# Editing a minibinder against a DUF6303 family protein

The target is a DUF6303 family protein from Streptomyces niveus.

Target sequence: MNQSTAPTEFRAQMTQTRNGRYWEIYVVLDGVPHWPDVQLPASAGIPTVAARTAALRELGYAPKAAHGRWDWIEFNTISDGVDLTALVIVVPLDSPREAAR

Starting binder sequence: QKEKKPPTVRIYEETESKNGSERRLVGEAEITSSNIRDIIDGKLGEYIGEISPEFYRKLIKNLKRLFADYPDIYKELKKLEKELN

Co-folded model of the target and the binder:
Amino acid sequence: MNQSTAPTEFRAQMTQTRNGRYWEIYVVLDGVPHWPDVQLPASAGIPTVAARTAALRELGYAPKAAHGRWDWIEFNTISDGVDLTALVIVVPLDSPREAAR
Amino acid sequence: QKEKKPPTVRIYEETESKNGSERRLVGEAEITSSNIRDIIDGKLGEYIGEISPEFYRKLIKNLKRLFADYPDIYKELKKLEKELN
Repeated sequence: MNQSTAPTEFRAQMTQTRNGRYWEIYVVLDGVPHWPDVQLPASAGIPTVAARTAALRELGYAPKAAHGRWDWIEFNTISDGVDLTALVIVVPLDSPREAAR
Repeated sequence: QKEKKPPTVRIYEETESKNGSERRLVGEAEITSSNIRDIIDGKLGEYIGEISPEFYRKLIKNLKRLFADYPDIYKELKKLEKELN
């Protein structure tokens, strides 16, 4: 029997800001007017998986998968322009380290 | 004529490994005005799963900026943006 419940997992995304100075990480919450978001400096290059995970934890989320898989979309132009987006499935941290016992 | 790489889209899977992270190319396509719609409407979903309308809107805004100097592609992006309304 399938019970209707609130979503238990969400998609988070990372993209560069328009001025290129930051990577913006946010959690996509359909139907919510204000999504949690945080910015990381772009000066040191692409944030590491660990840095992205730490940023997500600041927003109250953690990657769902034990293997922490991210997907990347890269759009390139001939003139060296690039747009990068990274995506991951996350779950709320409202559930404290379950049972890490 | 000229050996220029056309605009492209690439999709990678990134997983954590002992040495940091590993990325594997799982999709790639050249971008033209005739296929950009199919790439956005169809191919992205095949590789990265369900795409929310809000992701779509943000993606198209970023791509308009990226392809500002590609008039035919830019026109298609504007059409797509209007359709998301």

Nothing here is measured experimentally: the structures and all effects on binding are computational predictions.

## Step 1: p.Glu14Leu and p.Thr15Tyr

Both edits fall in the binder's first strand. Glu14 forms a salt bridge with target Arg52, pairs its backbone with Trp70, and packs against Trp70 and Trp72, hydrogen-bonding to the latter. Binder Thr15 has no lasting contact.

The variant is a far poorer predicted binder, with no reliable docking position. Leucine cannot reproduce glutamate's polar interactions, a likely cause, although the tyrosine may contribute.

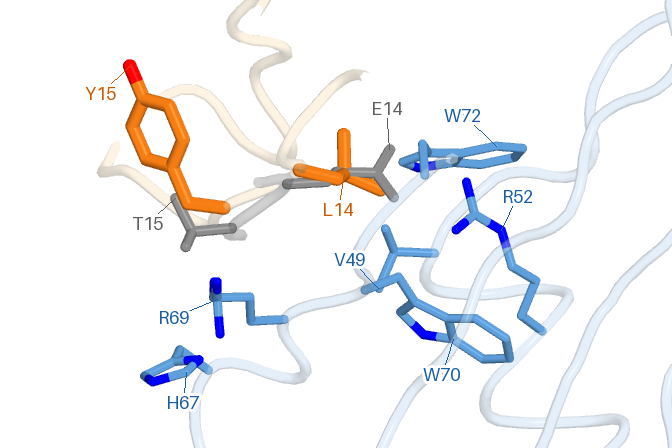
p.Glu14Leu and p.Thr15Tyr near target Arg52, Arg69, Trp70 and Trp72, with old side chains gray, new ones orange and target residues blue. Here and below, any dashes link polar atoms that lie close in one sampled model; only those that persist from model to model count as bonds in the text.

## Step 2: p.Pro7Gln, p.Glu16Asp and p.Phe55Val

In the starting binder, loop residue Pro7 rests on target Ile78, strand residue Glu16 grazes His67, and Phe55 in the second helix lies against Gln13.

This too is a much poorer predicted binder. Gln7 meets target Thr77 and Ile78, Asp16 meets Val49, and Val55 shifts to Val28. Losing the aromatic ring or proline's rigidity could matter, but the contacts identify no single cause.

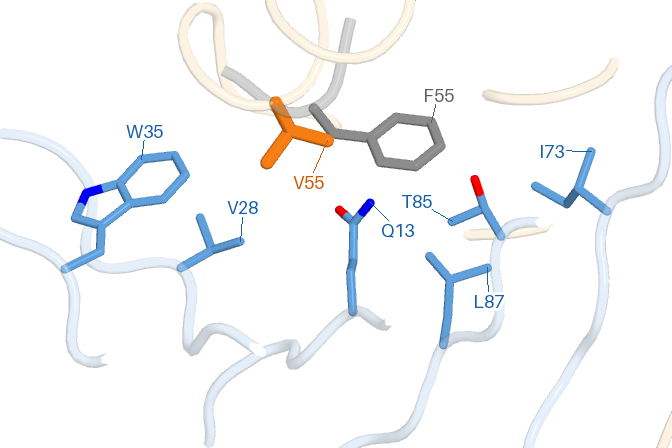
p.Phe55Val among target Gln13, Val28, Trp35 and Ile73.

## Step 3: p.Ile48Val and p.Asn62Arg

Binder Ile48, in the first helix, packs on target Ile73 and Leu87 and hydrogen-bonds through its backbone to Arg11. Asn62, in the second helix, only brushes target Thr15 and Asp83.

The pair gives a better predicted binder, and both edits carry forward. Val48 keeps the Arg11 bond and Ile73 contact but loses Leu87. Arg62 lies against target Thr15 and Asp83, forming a salt bridge with Asp83 and a hydrogen bond to Thr85. Its reach and positive charge probably supply the gain.

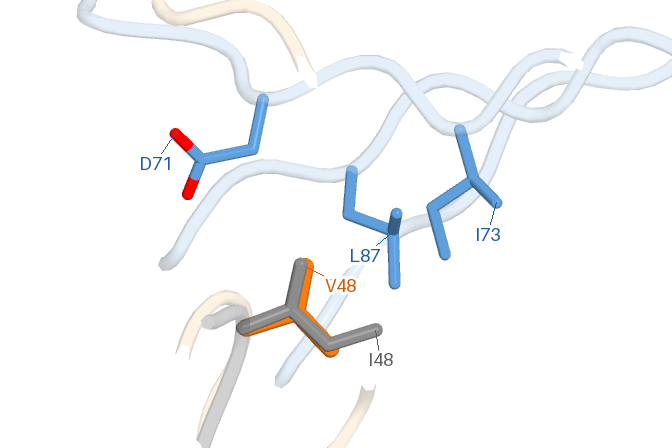
p.Ile48Val beside target Asp71, Ile73 and Leu87.

## Step 4: p.Glu13Lys and p.Arg62Asn

Glu13, in the binder's first strand, bridges to target Arg69 but sits near the like-charged Asp71. The second edit removes the arginine that engages target Thr15, Asp83 and Thr85.

The result is a poorer predicted binder than the best design so far. Lys13 trades the Arg69 salt bridge for one with Asp71, while Asn62 hardly reaches Asp83. This supports a role for Arg62, though the charge reversal may also cost something.

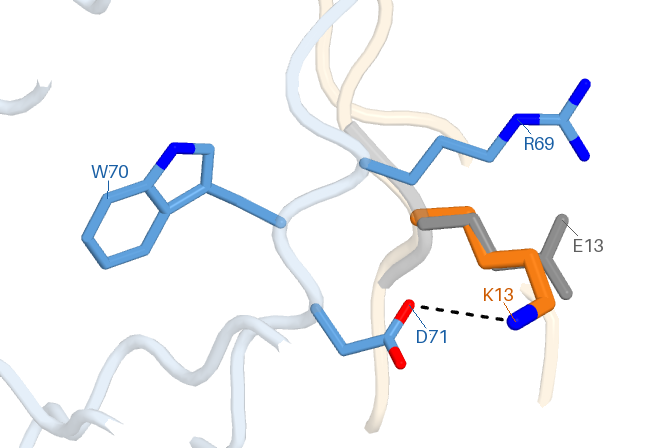
p.Glu13Lys beside target Arg69, Trp70 and Asp71.

## Step 5: p.Thr15Gly and p.Lys58Gln

Binder Thr15 now skims target Arg69, and Lys58 in the second helix leans on target Trp35.

The variant is a comparable predicted binder and is not adopted. Gly15 has no persistent partner, and Gln58 only grazes target Gln13 and Trp35. Neither original side chain appears essential.

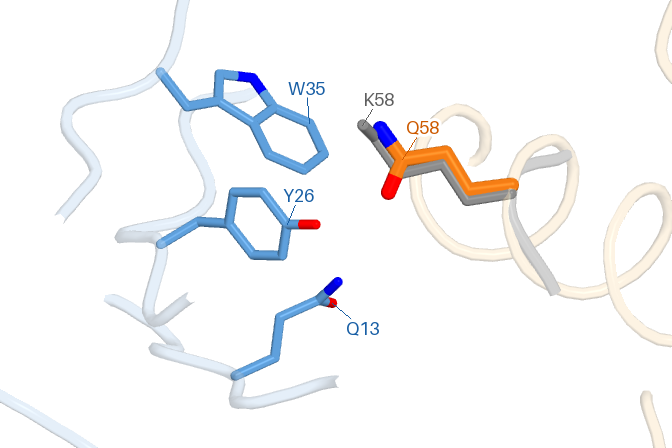
p.Lys58Gln near target Gln13, Tyr26 and Trp35.

## Step 6: p.Phe55Trp and p.Tyr70Met

Binder Phe55 contacts target Gln13. Tyr70, in the loop after the second helix, packs on target Thr77 and hydrogen-bonds to the backbone of Ile78.

This design is neither a better nor a poorer predicted binder, so the best design so far stands. Trp55 hydrogen-bonds to target Gln13 and extends to Ile73 and Leu87. Met70 rests on Ile78 without the hydrogen bond. A gain and a loss may cancel, or both may matter little.

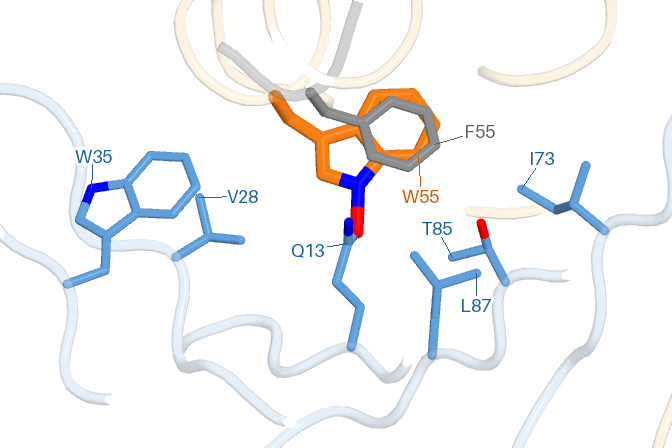
p.Phe55Trp among target Gln13, Trp35, Ile73 and Leu87.

## Step 7: p.Ile11Val, p.Glu54Leu and p.Arg62Ser

Binder strand residue Ile11 lightly touches target Trp72. In the second helix, Glu54 packs on target Trp35 and Arg62 holds its Asp83 salt bridge.

Together the edits make a poorer predicted binder. Val11 remains marginal and Leu54 loses steady contact. Ser62 hydrogen-bonds to target Asp83 but lacks the length and charge for arginine's other interactions, plausibly echoing step 4.

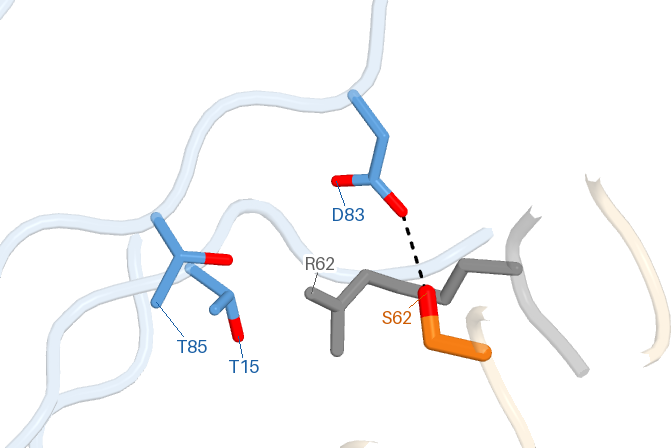
p.Arg62Ser facing target Thr15, Asp83 and Thr85.

## Step 8: p.Arg10Lys, p.Leu59Phe and p.Phe67Leu

Binder strand residue Arg10 joins target Glu74 through both backbone pairing and a salt bridge. In the second helix, Leu59 brushes target Phe75 and Asp83, while Phe67 packs on Thr77.

A poorer predicted binder results. Lys10 keeps the pairing but, despite its charge, loses the salt bridge. Phe59 gains packing on target Phe75, whereas Leu67 scarcely reaches Thr77. The losses seem to outweigh the new aromatic contact.

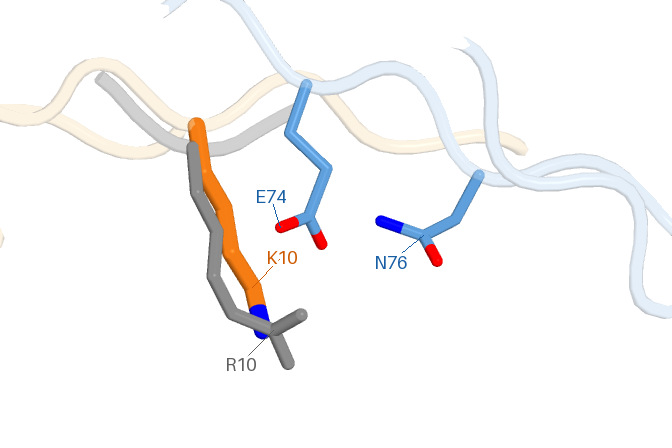
p.Arg10Lys beside target Glu74 and Asn76.

## Step 9: p.Pro7Leu and p.Glu16Ser

In the best design so far, binder Pro7 skims target Asn76, Thr77 and Ile78, and Glu16 rests on Val49.

The variant is a far poorer predicted binder and cannot be placed on the target with confidence. Such modest contacts do not explain this. Step 2 also changes both positions, so one or both may help shape the binder's strand.

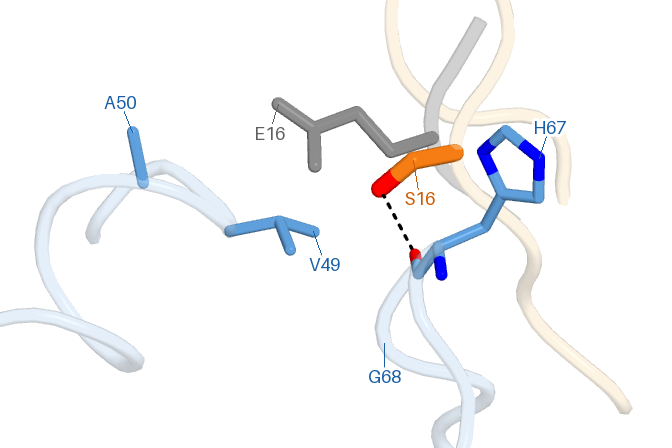
p.Glu16Ser near target Val49, Ala50 and His67.

## Step 10: p.Glu14Leu, p.Glu16Phe and p.Lys58Ile

Three charged binder residues become hydrophobic: Glu14, which engages target Arg52, Trp70 and Trp72; Glu16, on Val49; and Lys58, on Trp35.

Again the design is a much poorer predicted binder, without a dependable binding orientation. Position 58 tolerates glutamine in step 5, so suspicion falls mainly on the lost glutamates, though isoleucine is not cleared.

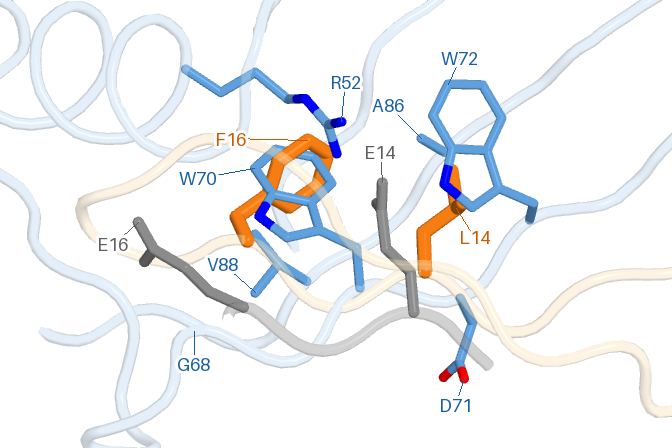
p.Glu14Leu and p.Glu16Phe near target Arg52, Trp70 and Trp72, with the variant overlaid on the earlier design's pose.

## Step 11: p.Arg10Tyr, p.Glu14Leu and p.Glu16Ala

All three edits lie along the binder's first strand, where Arg10 bridges to target Glu74, Glu14 bridges to Arg52, and Glu16 contacts Val49.

This is a far poorer predicted binder, and no trustworthy complex emerges. Every variant containing Leu14 behaves this way, which suggests that Glu14 anchors the strand, although it is never changed alone.

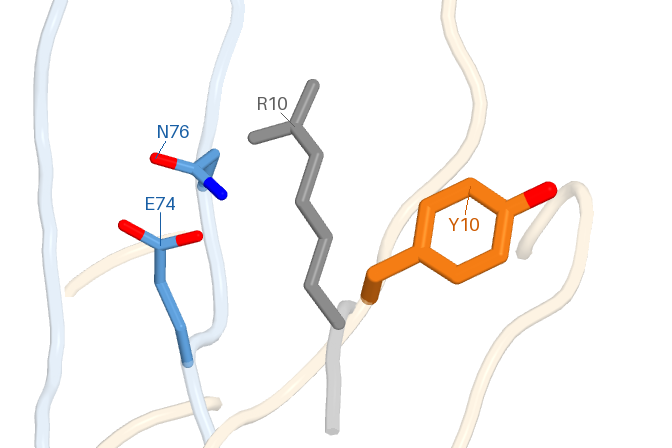
p.Arg10Tyr beside target Glu74 and Asn76, with the variant overlaid on the earlier design's pose.

## Step 12: p.Arg10Ser and p.Phe67Ile

These edits revisit binder Arg10, partner of target Glu74, and binder Phe67, which rests on target Thr77.

The combination is a much poorer predicted binder. Ser10 retains only backbone pairing, Ile67 has no stable contact, and binder Arg62 loses its bond to target Thr85. The drop exceeds that in step 8, perhaps because serine also lacks lysine's packing against Glu74. Both steps alter positions 10 and 67, so their effects remain entangled.

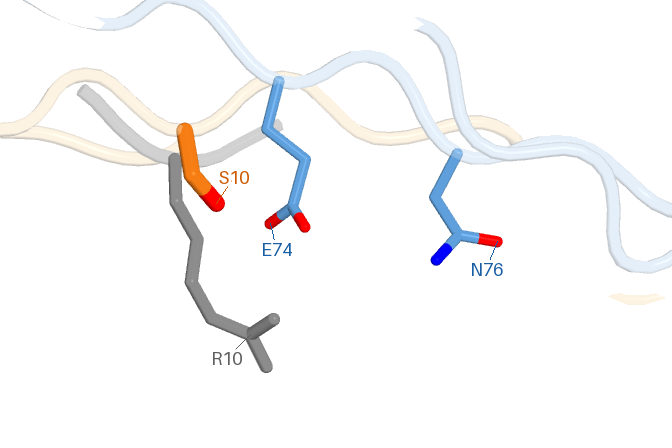
p.Arg10Ser beside target Glu74 and Asn76.

## Step 13: p.Thr8Ile, p.Arg23Trp and p.Ile31Val

Thr8, in the binder's first strand, pairs its backbone with target Asn76. Arg23, in the second strand, packs on target Trp72 close to the positive Arg52. Binder loop residue Ile31 contacts target Phe75.

The variant is a better predicted binder and becomes the best design so far. Ile8 keeps the pairing and adds packing on target Asn76 and Ile78. Trp23 stays on Trp72 without the like-charge clash. Val31 barely reaches Phe75, but binder Ile39 now packs there. Added nonpolar contact and reduced repulsion are plausible reasons, though no edit is isolated.

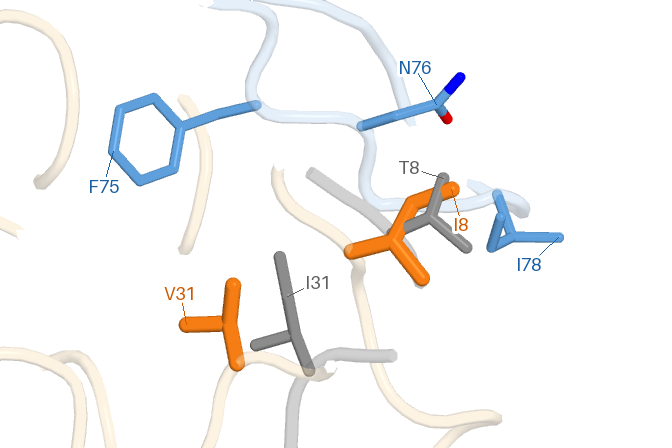
p.Thr8Ile and p.Ile31Val near target Phe75, Asn76 and Ile78.

## Step 14: p.Glu13Lys, p.Tyr47His and p.Lys58Arg

Binder Glu13 packs against and bridges to target Arg69, near Asp71. Tyr47, in the first helix, grazes target Asp71, and Lys58 lies on Trp35.

These changes yield a poorer predicted binder. Lys13 bridges to target Asp71, His47 meets Arg11, and Arg58 leaves Trp35 for a salt bridge with Glu24. Binder Ile8 also loses its packing. Since Arg62 is intact this time, the repeat of step 4's outcome hints that Glu13's link to Arg69 is the more useful pairing.

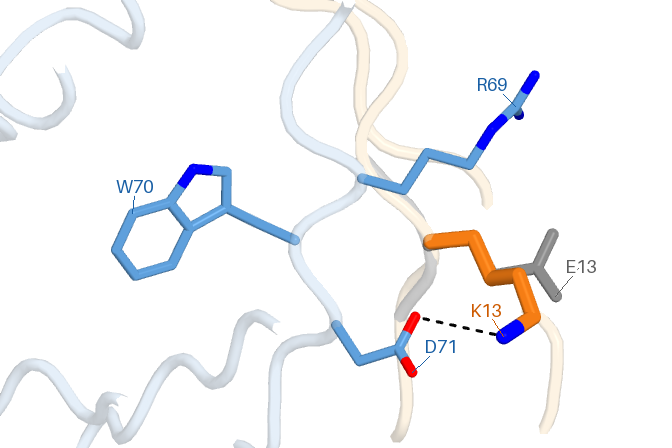
p.Glu13Lys next to target Arg69, Trp70 and Asp71.

## Step 15: p.Leu63Met, p.Arg65His and p.Leu66Glu

In the binder's second helix, Leu63 packs on target Phe75, and Arg65 lies against the like-charged Arg18. Leu66 nestles among target Phe75, Thr77, Gly81 and Val82.

The outcome is a far poorer predicted binder. Met63 keeps Phe75 and His65 loses contact. Glu66 hydrogen-bonds to target Thr77 but gives up the hydrophobic patch and presses against the negative Asp83, probably the main penalty.

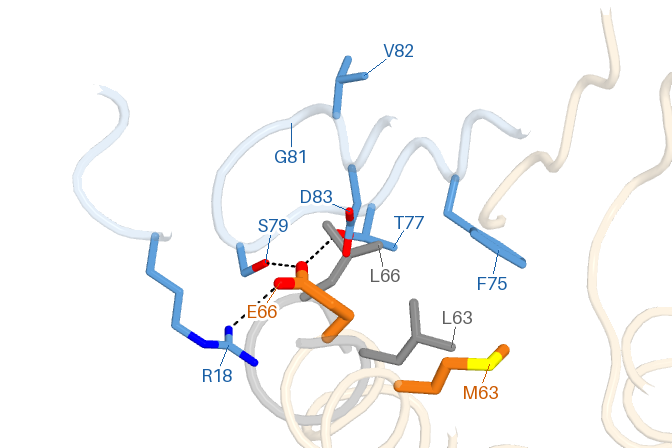
p.Leu66Glu and p.Leu63Met near target Phe75, Thr77, Val82 and Asp83.

## Step 16: p.Val31Ile, p.Leu63Glu and p.Arg65Gly

Binder Val31 grazes target Phe75, Leu63 packs on that ring, and Arg65 contacts target Arg18.

This variant is also a much poorer predicted binder. Ile31 regains packing on Phe75, but Glu63 has no steady partner and Gly65 only skims target Ser79 and Asp80. A charge probably suits this nonpolar site badly, and glycine may loosen the helix.

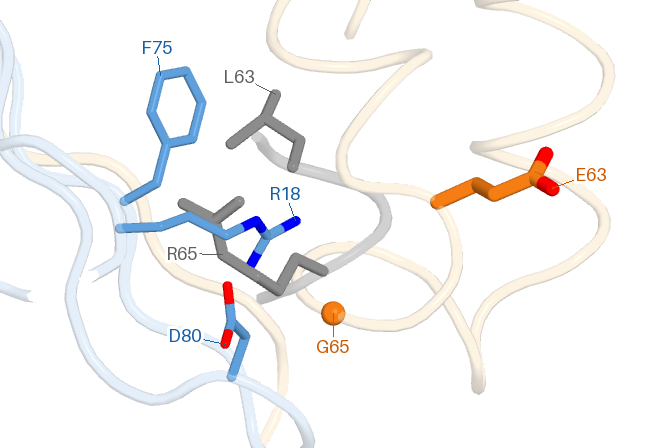
p.Arg65Gly and p.Leu63Glu near target Arg18, Phe75 and Asp80.

## The resulting design

The best design overall comes from step 13 and carries p.Thr8Ile, p.Arg23Trp, p.Ile31Val, p.Ile48Val and p.Asn62Arg. It is a far better predicted binder than the starting design, with a confidently modelled interface.

Final binder sequence: QKEKKPPIVRIYEETESKNGSEWRLVGEAEVTSSNIRDIIDGKLGEYVGEISPEFYRKLIKRLKRLFADYPDIYKELKKLEKELN

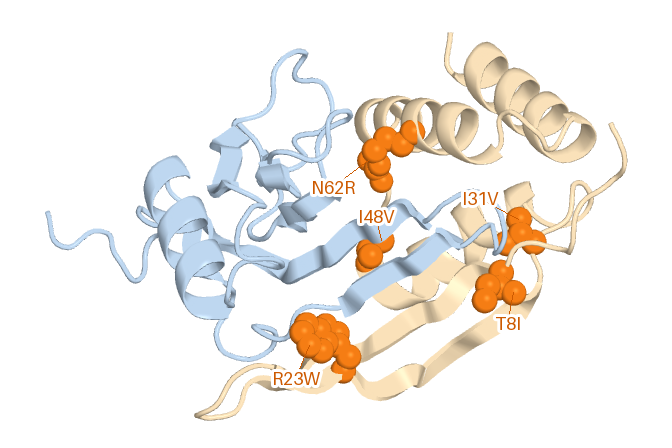
The whole final complex, with the target pale blue, the binder pale orange and side chains that differ from the start as orange spheres.

## What this target wants from a binder

The predictions favor a binder strand that pairs through positions 8, 10, 12 and 14 with target Asn76, Glu74, Trp72 and Trp70. Its charges should complement the target: Arg10 for Glu74, Glu13 for Arg69 and Glu14 for Arg52. Nonpolar binder side chains appear welcome at position 8, by target Ile78, and position 23, on target Trp72.

On the second helix, the predictions favor a long, positive residue at 62 for target Asp83, with hydrophobic Leu63, Leu66 and Phe67 covering target Phe75 and Thr77. Binder positions 15 and 58 allow some variation, and 55 accommodates a larger aromatic ring.

The changes to avoid are replacing the strand's salt-bridging residues, shortening Arg62, and placing acids at binder positions 63 or 66. Binder Pro7 and Glu16 are also best left alone, for unclear reasons. Because edits always come in groups, each preference remains an inference.